# A minibinder on the strands of a Legionellaceae secreted protein

The starting design was an 85-residue minibinder that laid its first helix across the strands of a secreted protein from Legionellaceae, with its own first strand alongside. All structures and binding changes described here came from computer modelling, and none was measured.

Target sequence: MKKWMVLAASLMMSNIHAEQSWCGYKDYFRIYSASHPGAVITRGYSDQDVMLQILGPHSFEITDSYQCHAGYALVTVGDDQNNWCVLDIKDGPLINHPVVHASCNGLRYVSTQYDGFNTYSYTIYLD

Starting binder sequence: MKADEVFDVLIQIHETAKEAVKELSEELGDDYDILDKDRQFSEDGAVADVEIYRNDDDGEVEISFYVKATYDKETDEVTLEVKEA

Backbone model:
Amino acid sequence: MKKWMVLAASLMMSNIHAEQSWCGYKDYFRIYSASHPGAVITRGYSDQDVMLQILGPHSFEITDSYQCHAGYALVTVGDDQNNWCVLDIKDGPLINHPVVHASCNGLRYVSTQYDGFNTYSYTIYLD
Amino acid sequence: MKADEVFDVLIQIHETAKEAVKELSEELGDDYDILDKDRQFSEDGAVADVEIYRNDDDGEVEISFYVKATYDKETDEVTLEVKEA
């Protein structure tokens, strides 16, 4: 085996270990709007203390770490008629349930509901 | 304001507040907590409050700081005010 292949394997093992230190509890979110079914996720951001992953047009997850304090994720939900919300979500391993605030135009933030099925799953209702 | 403008301002507010918390932690020691506060947007700007707790005294919080970040639309800058509660 050539020496550069051994070095590449060593780096891959280091990356796997670093990613596992961020593999904490996952909070799953679904966005629901009966009044604006065309509103979809268009943008996301998270700081370095949580990891946001967009799973589909109405779903995303935030991964917590046992080694991190609370962090923030931002998610824009909107349609092509200038109806939108920017969701500001505080999450972390010390937070019992995520805290959601919203800034909206044309849409209205109604609530975040815990779905309660042995996973940390939530539905964000927009109207 | 447009959604992208709100989004970017929120990032600036959060990152500025996090930098202020980091600077305060060096003065207060290794333990601190961040309590979420409301974030409000208006045509004139945005304000976020971040409450910081020091938890190394008797197992309860004794000292609180407020980090107030204000967005200035004319300069596109977030300014910071730190107050002891």

Along the binder's helix, Ala3 and Val6 rested on target Trp84, while Phe7, Leu10 and Ile11 gathered around target Leu74. Binder Asp4 and Asp8 paired with target Arg43, His14 met target Tyr72 and Asp88, and Lys18 reached target Asp47 and Asp49. From the binder's strand, Asp36 and Arg39 formed salt bridges with target Lys90 and Asp88, respectively. Each round mutated the best binder so far, the incumbent.

## Round 1: p.Asp36Lys

The effect of p.Asp36Lys on predicted binding was neutral. Reversing the charge broke the salt bridge to target Lys90, but the new lysine paired with target Asp49 and made a backbone hydrogen bond to Lys90. The exchange apparently came out even, and the starting design remained the incumbent.

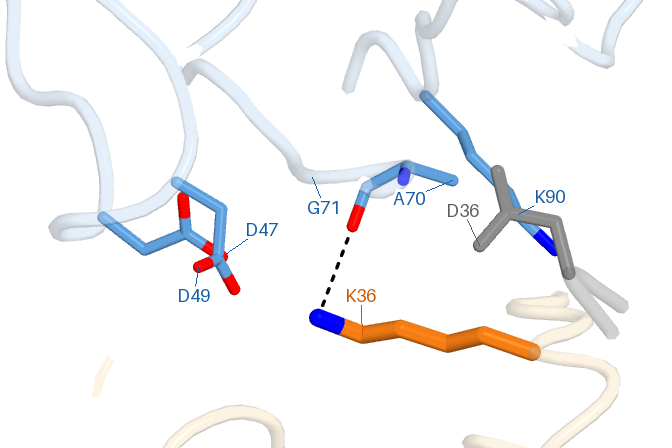
The p.Asp36Lys site, with the old side chain overlaid in gray, the new one in orange, and target Asp47, Asp49 and Lys90 in blue. Each close-up shows one of several predicted models, with close polar atoms joined by dashes; a bond that most other predictions lack is treated as absent in the text.

## Round 2: p.Lys2Trp and p.Asp38Ser

Together, p.Lys2Trp and p.Asp38Ser had a neutral influence on modelled binding. In the binder's opening loop, lysine had grazed target Trp84, and tryptophan only brushed that ring and target Gln81. Binder residue 38 stayed at the fringe of target His101. Neither mutation was kept.

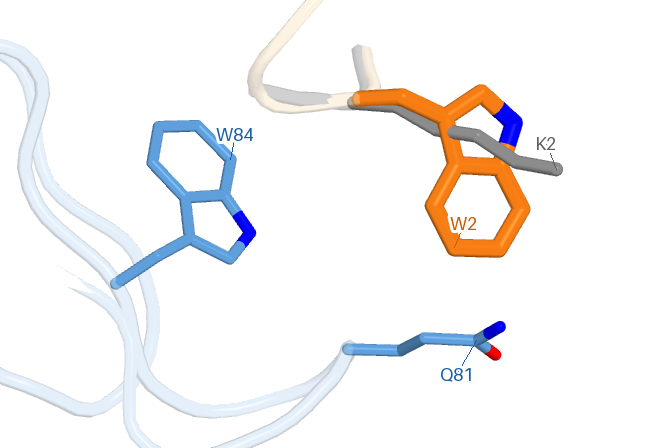
The p.Lys2Trp site beside target Gln81 and Trp84.

## Round 3: p.Leu10Phe and p.Lys37Arg

The variant with p.Leu10Phe and p.Lys37Arg was expected to bind on par with the incumbent. Phenylalanine retained leucine's contact with target Leu74 and extended to target Val86 and Ser103, while neither basic residue at binder position 37 found a lasting partner. The helix evidently had room for a ring here, but the pair brought no net gain and was dropped.

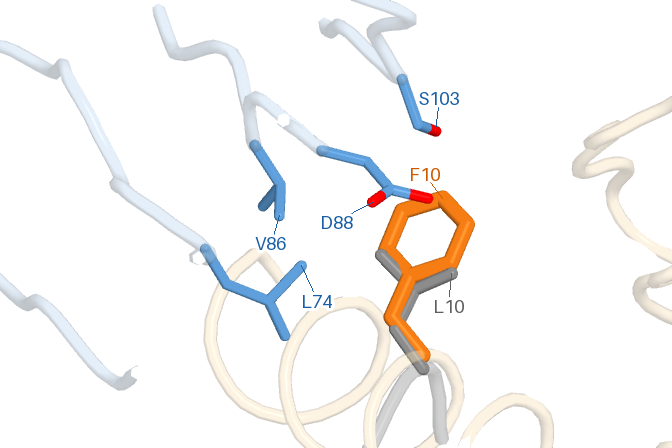
The p.Leu10Phe site with target Leu74, Val86, Asp88 and Ser103.

## Round 4: p.Phe7Asp and p.His14Met

The effect of p.Phe7Asp with p.His14Met on computed binding was severely detrimental. Binder Phe7 had covered target Arg43, Gly44, Tyr45, Leu74 and Val86, and His14 had leaned on target Tyr72 while hydrogen-bonding to Asp88. The mutant could not be placed reliably, so its contacts were unknown. A small acid plausibly suited the ring's site poorly, though either mutation could have contributed, and both were discarded.

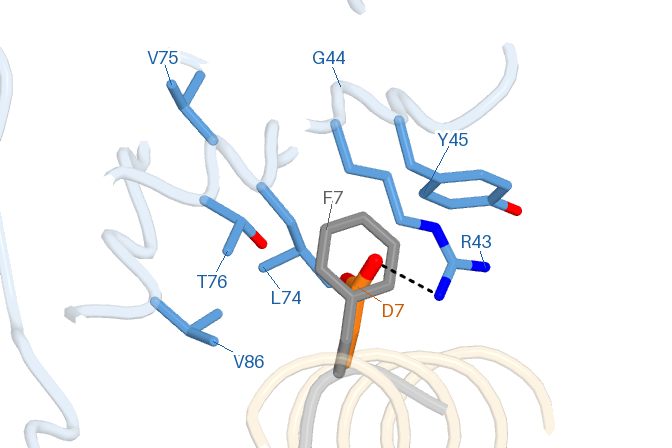
The p.Phe7Asp site among target Arg43, Gly44, Tyr45, Leu74 and Val86.

## Round 5: p.Phe7Asp and p.Lys18Tyr

Within the binder's helix, p.Phe7Asp and p.Lys18Tyr strongly disfavored predicted binding. Aspartate formed a salt bridge with target Arg43 but gave up the ring's other packing. Tyrosine lay against target Gln48, whereas lysine had paired with target Asp47 and Asp49. The binder also shifted, and its Asp4 lost target Arg43. Lost nonpolar burial and lost charge pairing may both have mattered, and the incumbent stood.

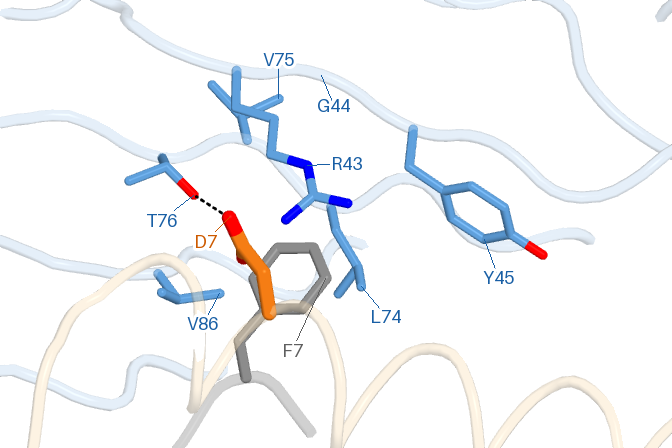
The p.Phe7Asp site with target Arg43, Tyr45, Leu74, Thr76 and Val86.

## Round 6: p.Leu35Glu

The p.Leu35Glu variant was predicted to bind about as well as the incumbent. Neither leucine nor glutamate at this strand position held a consistent contact with the target, so the added charge apparently went unused. It was not retained.

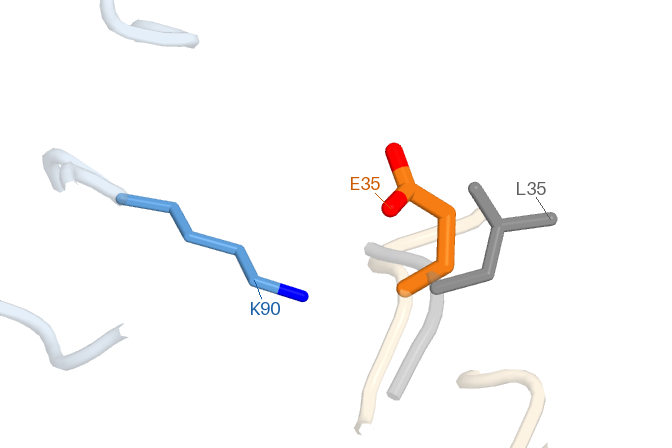
The p.Leu35Glu site and target Lys90.

## Round 7: p.Met1Lys and p.Ile11Leu

The combined effect of p.Met1Lys and p.Ile11Leu on modelled binding was neutral. The binder's first residue lost a glancing contact with target Trp84. In a shifted pose, leucine kept isoleucine's contact with target Tyr45 but not with Leu74, suggesting some tolerance for a differently branched aliphatic side chain. The incumbent was unchanged.

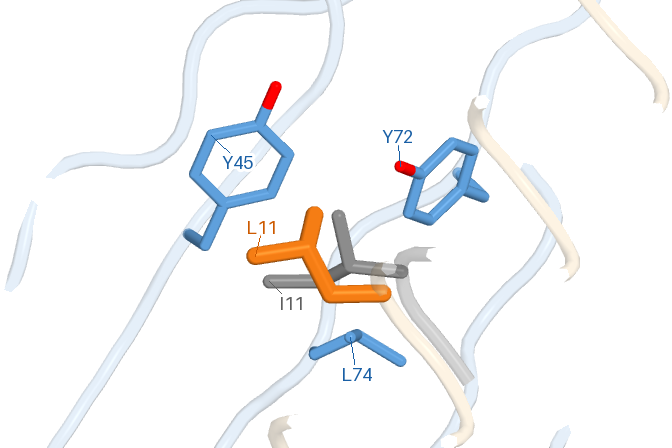
The p.Ile11Leu site with target Tyr45, Tyr72 and Leu74.

## Round 8: p.Phe41Ser

In the binder's first strand, p.Phe41Ser had a neutral influence on predicted binding. The phenylalanine had no stable target partner, and serine only skimmed target Asp88 and Ser103. The ring seemed to contribute little to this pose's interface, and the mutation was set aside.

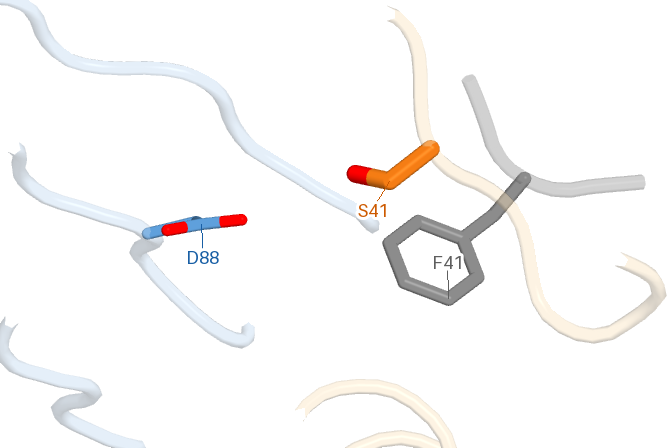
The p.Phe41Ser site near target Asp88, with the old binder overlaid on the new pose.

## Round 9: p.Lys37Val

The p.Lys37Val variant was expected to bind more strongly than the incumbent. Where lysine had made no lasting contact, valine settled against target Tyr72. A β-branched, nonpolar residue suits both a strand and an aromatic neighbor, which may explain why it helped when the earlier arginine-containing variant had not.

The pose moved too. Binder Ile34 reached target Tyr72, Leu35 made a backbone hydrogen bond to target Lys90, and Arg39 met target His101. In exchange, binder Phe7, Ile11 and Lys18 lost target Val86, Leu74 and Asp47, respectively. This variant became the incumbent.

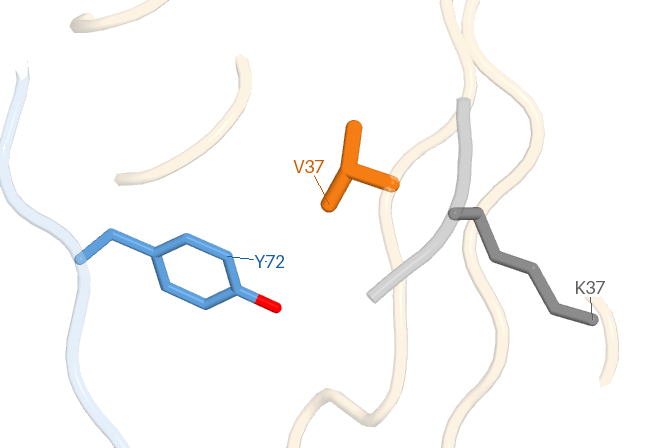
The p.Lys37Val site and target Tyr72, with the old binder overlaid on the new pose.

## Round 10: p.Phe7Tyr

The effect of p.Phe7Tyr on computed binding was detrimental. The ring still lay on target Arg43, Gly44, Tyr45 and Leu74, exchanged target Val75 for Val86, and added a hydrogen bond to the Gly44 backbone. These contacts did not explain the loss, although stripping water from the hydroxyl may have cost more than the bond repaid. Phenylalanine stayed.

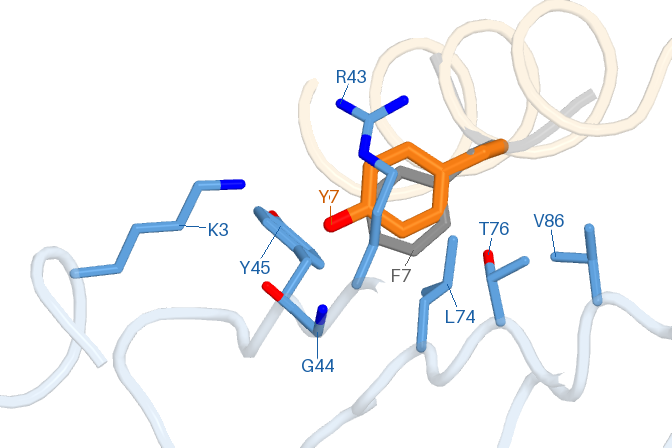
The p.Phe7Tyr site among target Arg43, Gly44, Tyr45, Leu74 and Val86.

## Round 11: p.Glu15Tyr and p.Asp31Thr

Jointly, p.Glu15Tyr and p.Asp31Thr neither favored nor disfavored modelled binding. Binder Glu15 in the helix and Asp31 in a loop had hydrogen-bonded to target Tyr45 and His69, respectively, and neither replacement held a contact. Gains elsewhere may have compensated, including binder Phe7 on target Val86 and the restored salt bridge from Lys18 to target Asp47. The pair was not kept.

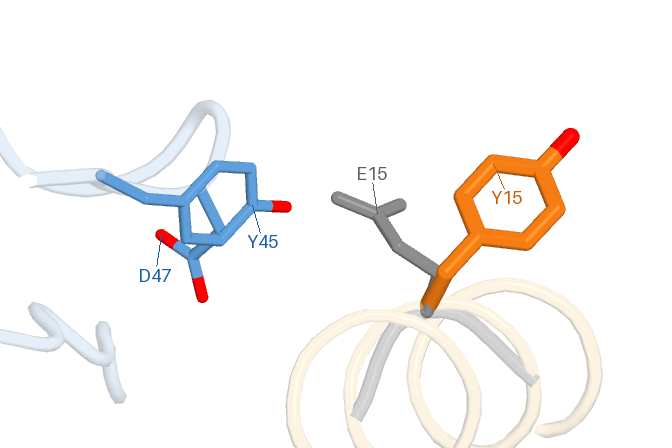
The p.Glu15Tyr site with target Tyr45 and Asp47.

## Round 12: p.Ala3Leu and p.Phe7His

The variant with p.Ala3Leu and p.Phe7His was predicted to bind more weakly than the incumbent. Leucine kept alanine's contact with target Trp84 and added Thr76. Histidine hydrogen-bonded to target Arg43 and Thr76 but no longer rested on Tyr45. A penalty for polarity at binder position 7 would fit the aspartate and tyrosine variants too, but the leucine's share could not be separated. Both were discarded.

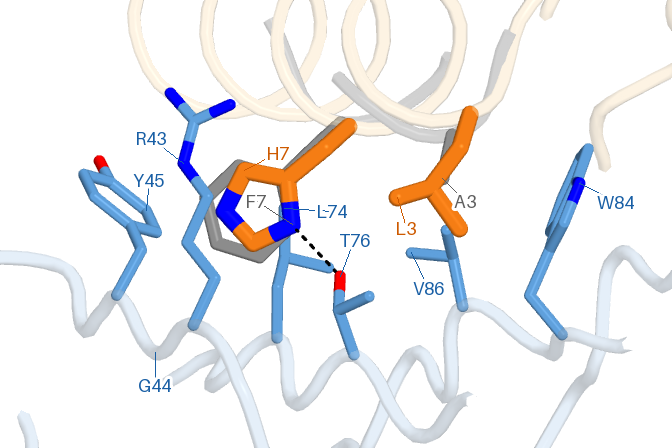
The p.Phe7His and p.Ala3Leu sites with target Arg43, Tyr45, Leu74, Thr76 and Trp84.

## Round 13: p.Lys2Leu and p.Leu35Gln

The effect of p.Lys2Leu with p.Leu35Gln on predicted binding was neutral. Binder residue 2 still only grazed target Trp84, and residue 35 kept its backbone hydrogen bond to target Lys90. Such a bond needs no particular side chain, which probably explained the indifference. Neither mutation went forward.

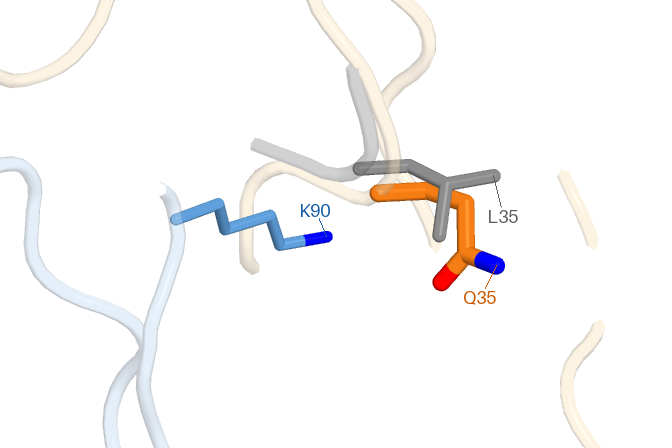
The p.Leu35Gln site beside target Lys90.

## Round 14: p.Lys2Asn and p.Asn55Leu

Together, p.Lys2Asn and p.Asn55Leu favored modelled binding. Binder residue 2 remained marginal to target Trp84, but on the second strand, leucine packed against target Leu94, a loop residue that asparagine had scarcely reached. Binder Phe7, Leu10 and Ile11 gained target Val86, Asp88 and Leu74, respectively, while Ile34 left target Tyr72. The nonpolar leucine pairing was the likelier cause, though it was never tested alone. Both mutations entered the incumbent.

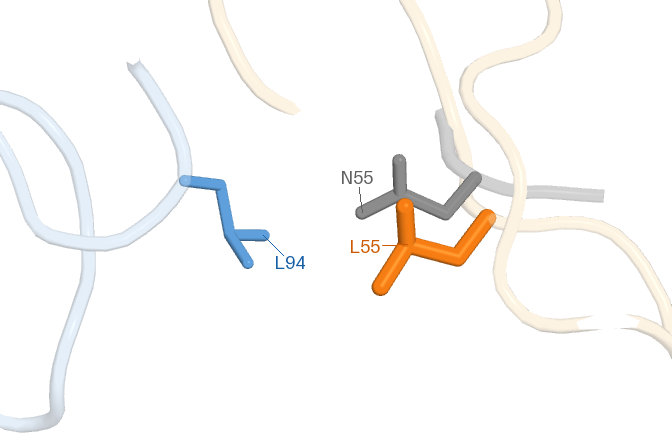
The p.Asn55Leu site and target Leu94.

## Round 15: p.Val6Asp

The p.Val6Asp variant was expected to show weaker binding than the incumbent. Valine had sat against target Trp84 and Val86. Aspartate kept the former, lost the latter and hydrogen-bonded to target Ser103, probably poor compensation for putting a charge on a nonpolar patch. Binder Glu15 also came near the like-charged target Asp47, and Asp31 lost its bond to target His69. Valine was retained.

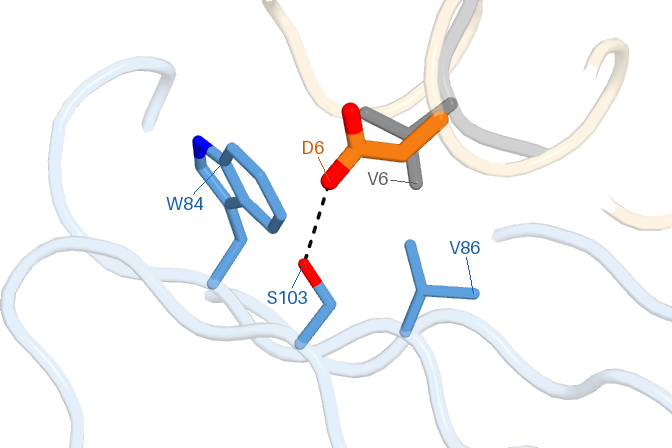
The p.Val6Asp site with target Trp84, Val86 and Ser103, the old binder overlaid on the new pose.

## Round 16: p.Arg39Thr

The effect of p.Arg39Thr on computed binding was favorable. Arginine had formed a salt bridge with target Asp88, hydrogen-bonded to Ser103 and lain against His101 and Ala102, whereas threonine hardly reached target Ser103. The local contacts therefore did not explain the gain. Elsewhere, binder Leu10 moved from target Asp88 to Val86, His14 packed against target Asp88, and Asp36 against target His101, while binder Glu15 and Lys18 lost some packing. A compact, strand-favoring residue may have let its neighbors seat better. The mutation was kept.

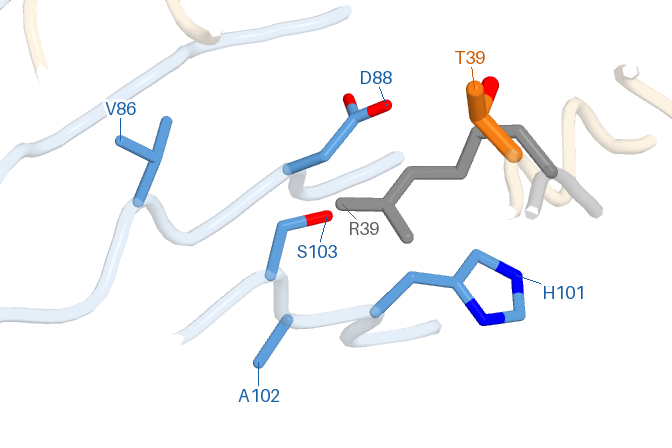
The p.Arg39Thr site with target Val86, Asp88, His101, Ala102 and Ser103.

## The resulting design

The best design carried p.Lys2Asn, p.Lys37Val, p.Arg39Thr and p.Asn55Leu. Its interface was confidently modelled, and its predicted binding was far better than that of the start.

Final binder sequence: MNADEVFDVLIQIHETAKEAVKELSEELGDDYDILDVDTQFSEDGAVADVEIYRLDDDGEVEISFYVKATYDKETDEVTLEVKEA

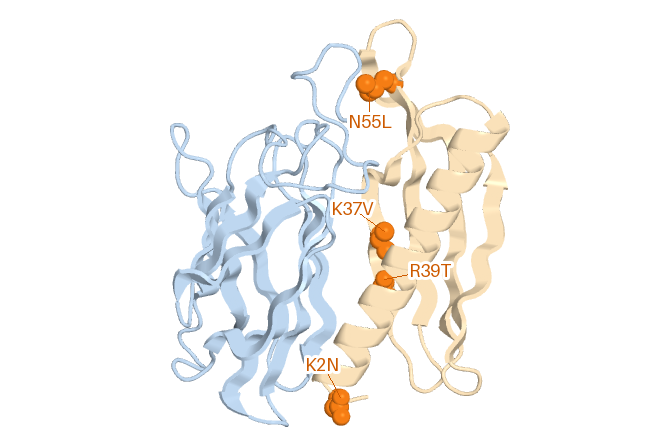
The whole complex, with the target pale blue, the binder pale orange, and side chains differing from the start as orange spheres.

## What this target wants from a binder

The predictions favored a nonpolar helix face, with binder Ala3, Val6, Phe7, Leu10 and Ile11 covering target Trp84, Val86, Leu74 and Tyr45. Phenylalanine was preferred at binder position 7, even over tyrosine, whereas positions 10 and 11 tolerated the other hydrophobic residues tried. Around this core, binder Asp4 and Asp8 faced target Arg43, His14 bonded to target Asp88, and Lys18 paired with target Asp47 and Asp49, although none of these was tested alone.

On the binder's strands, the predictions favored valine at 37, threonine over arginine at 39, and probably leucine at 55, which joined Tyr53 on target Leu94. Binder Val37 was no longer among the final steady contacts, so its benefit may have lain partly in shaping the strand or the pose.

The changes to avoid were charged or polar replacements at binder positions 6 and 7. Every variant carrying one was predicted to bind more weakly, even when it gained a hydrogen bond or a salt bridge.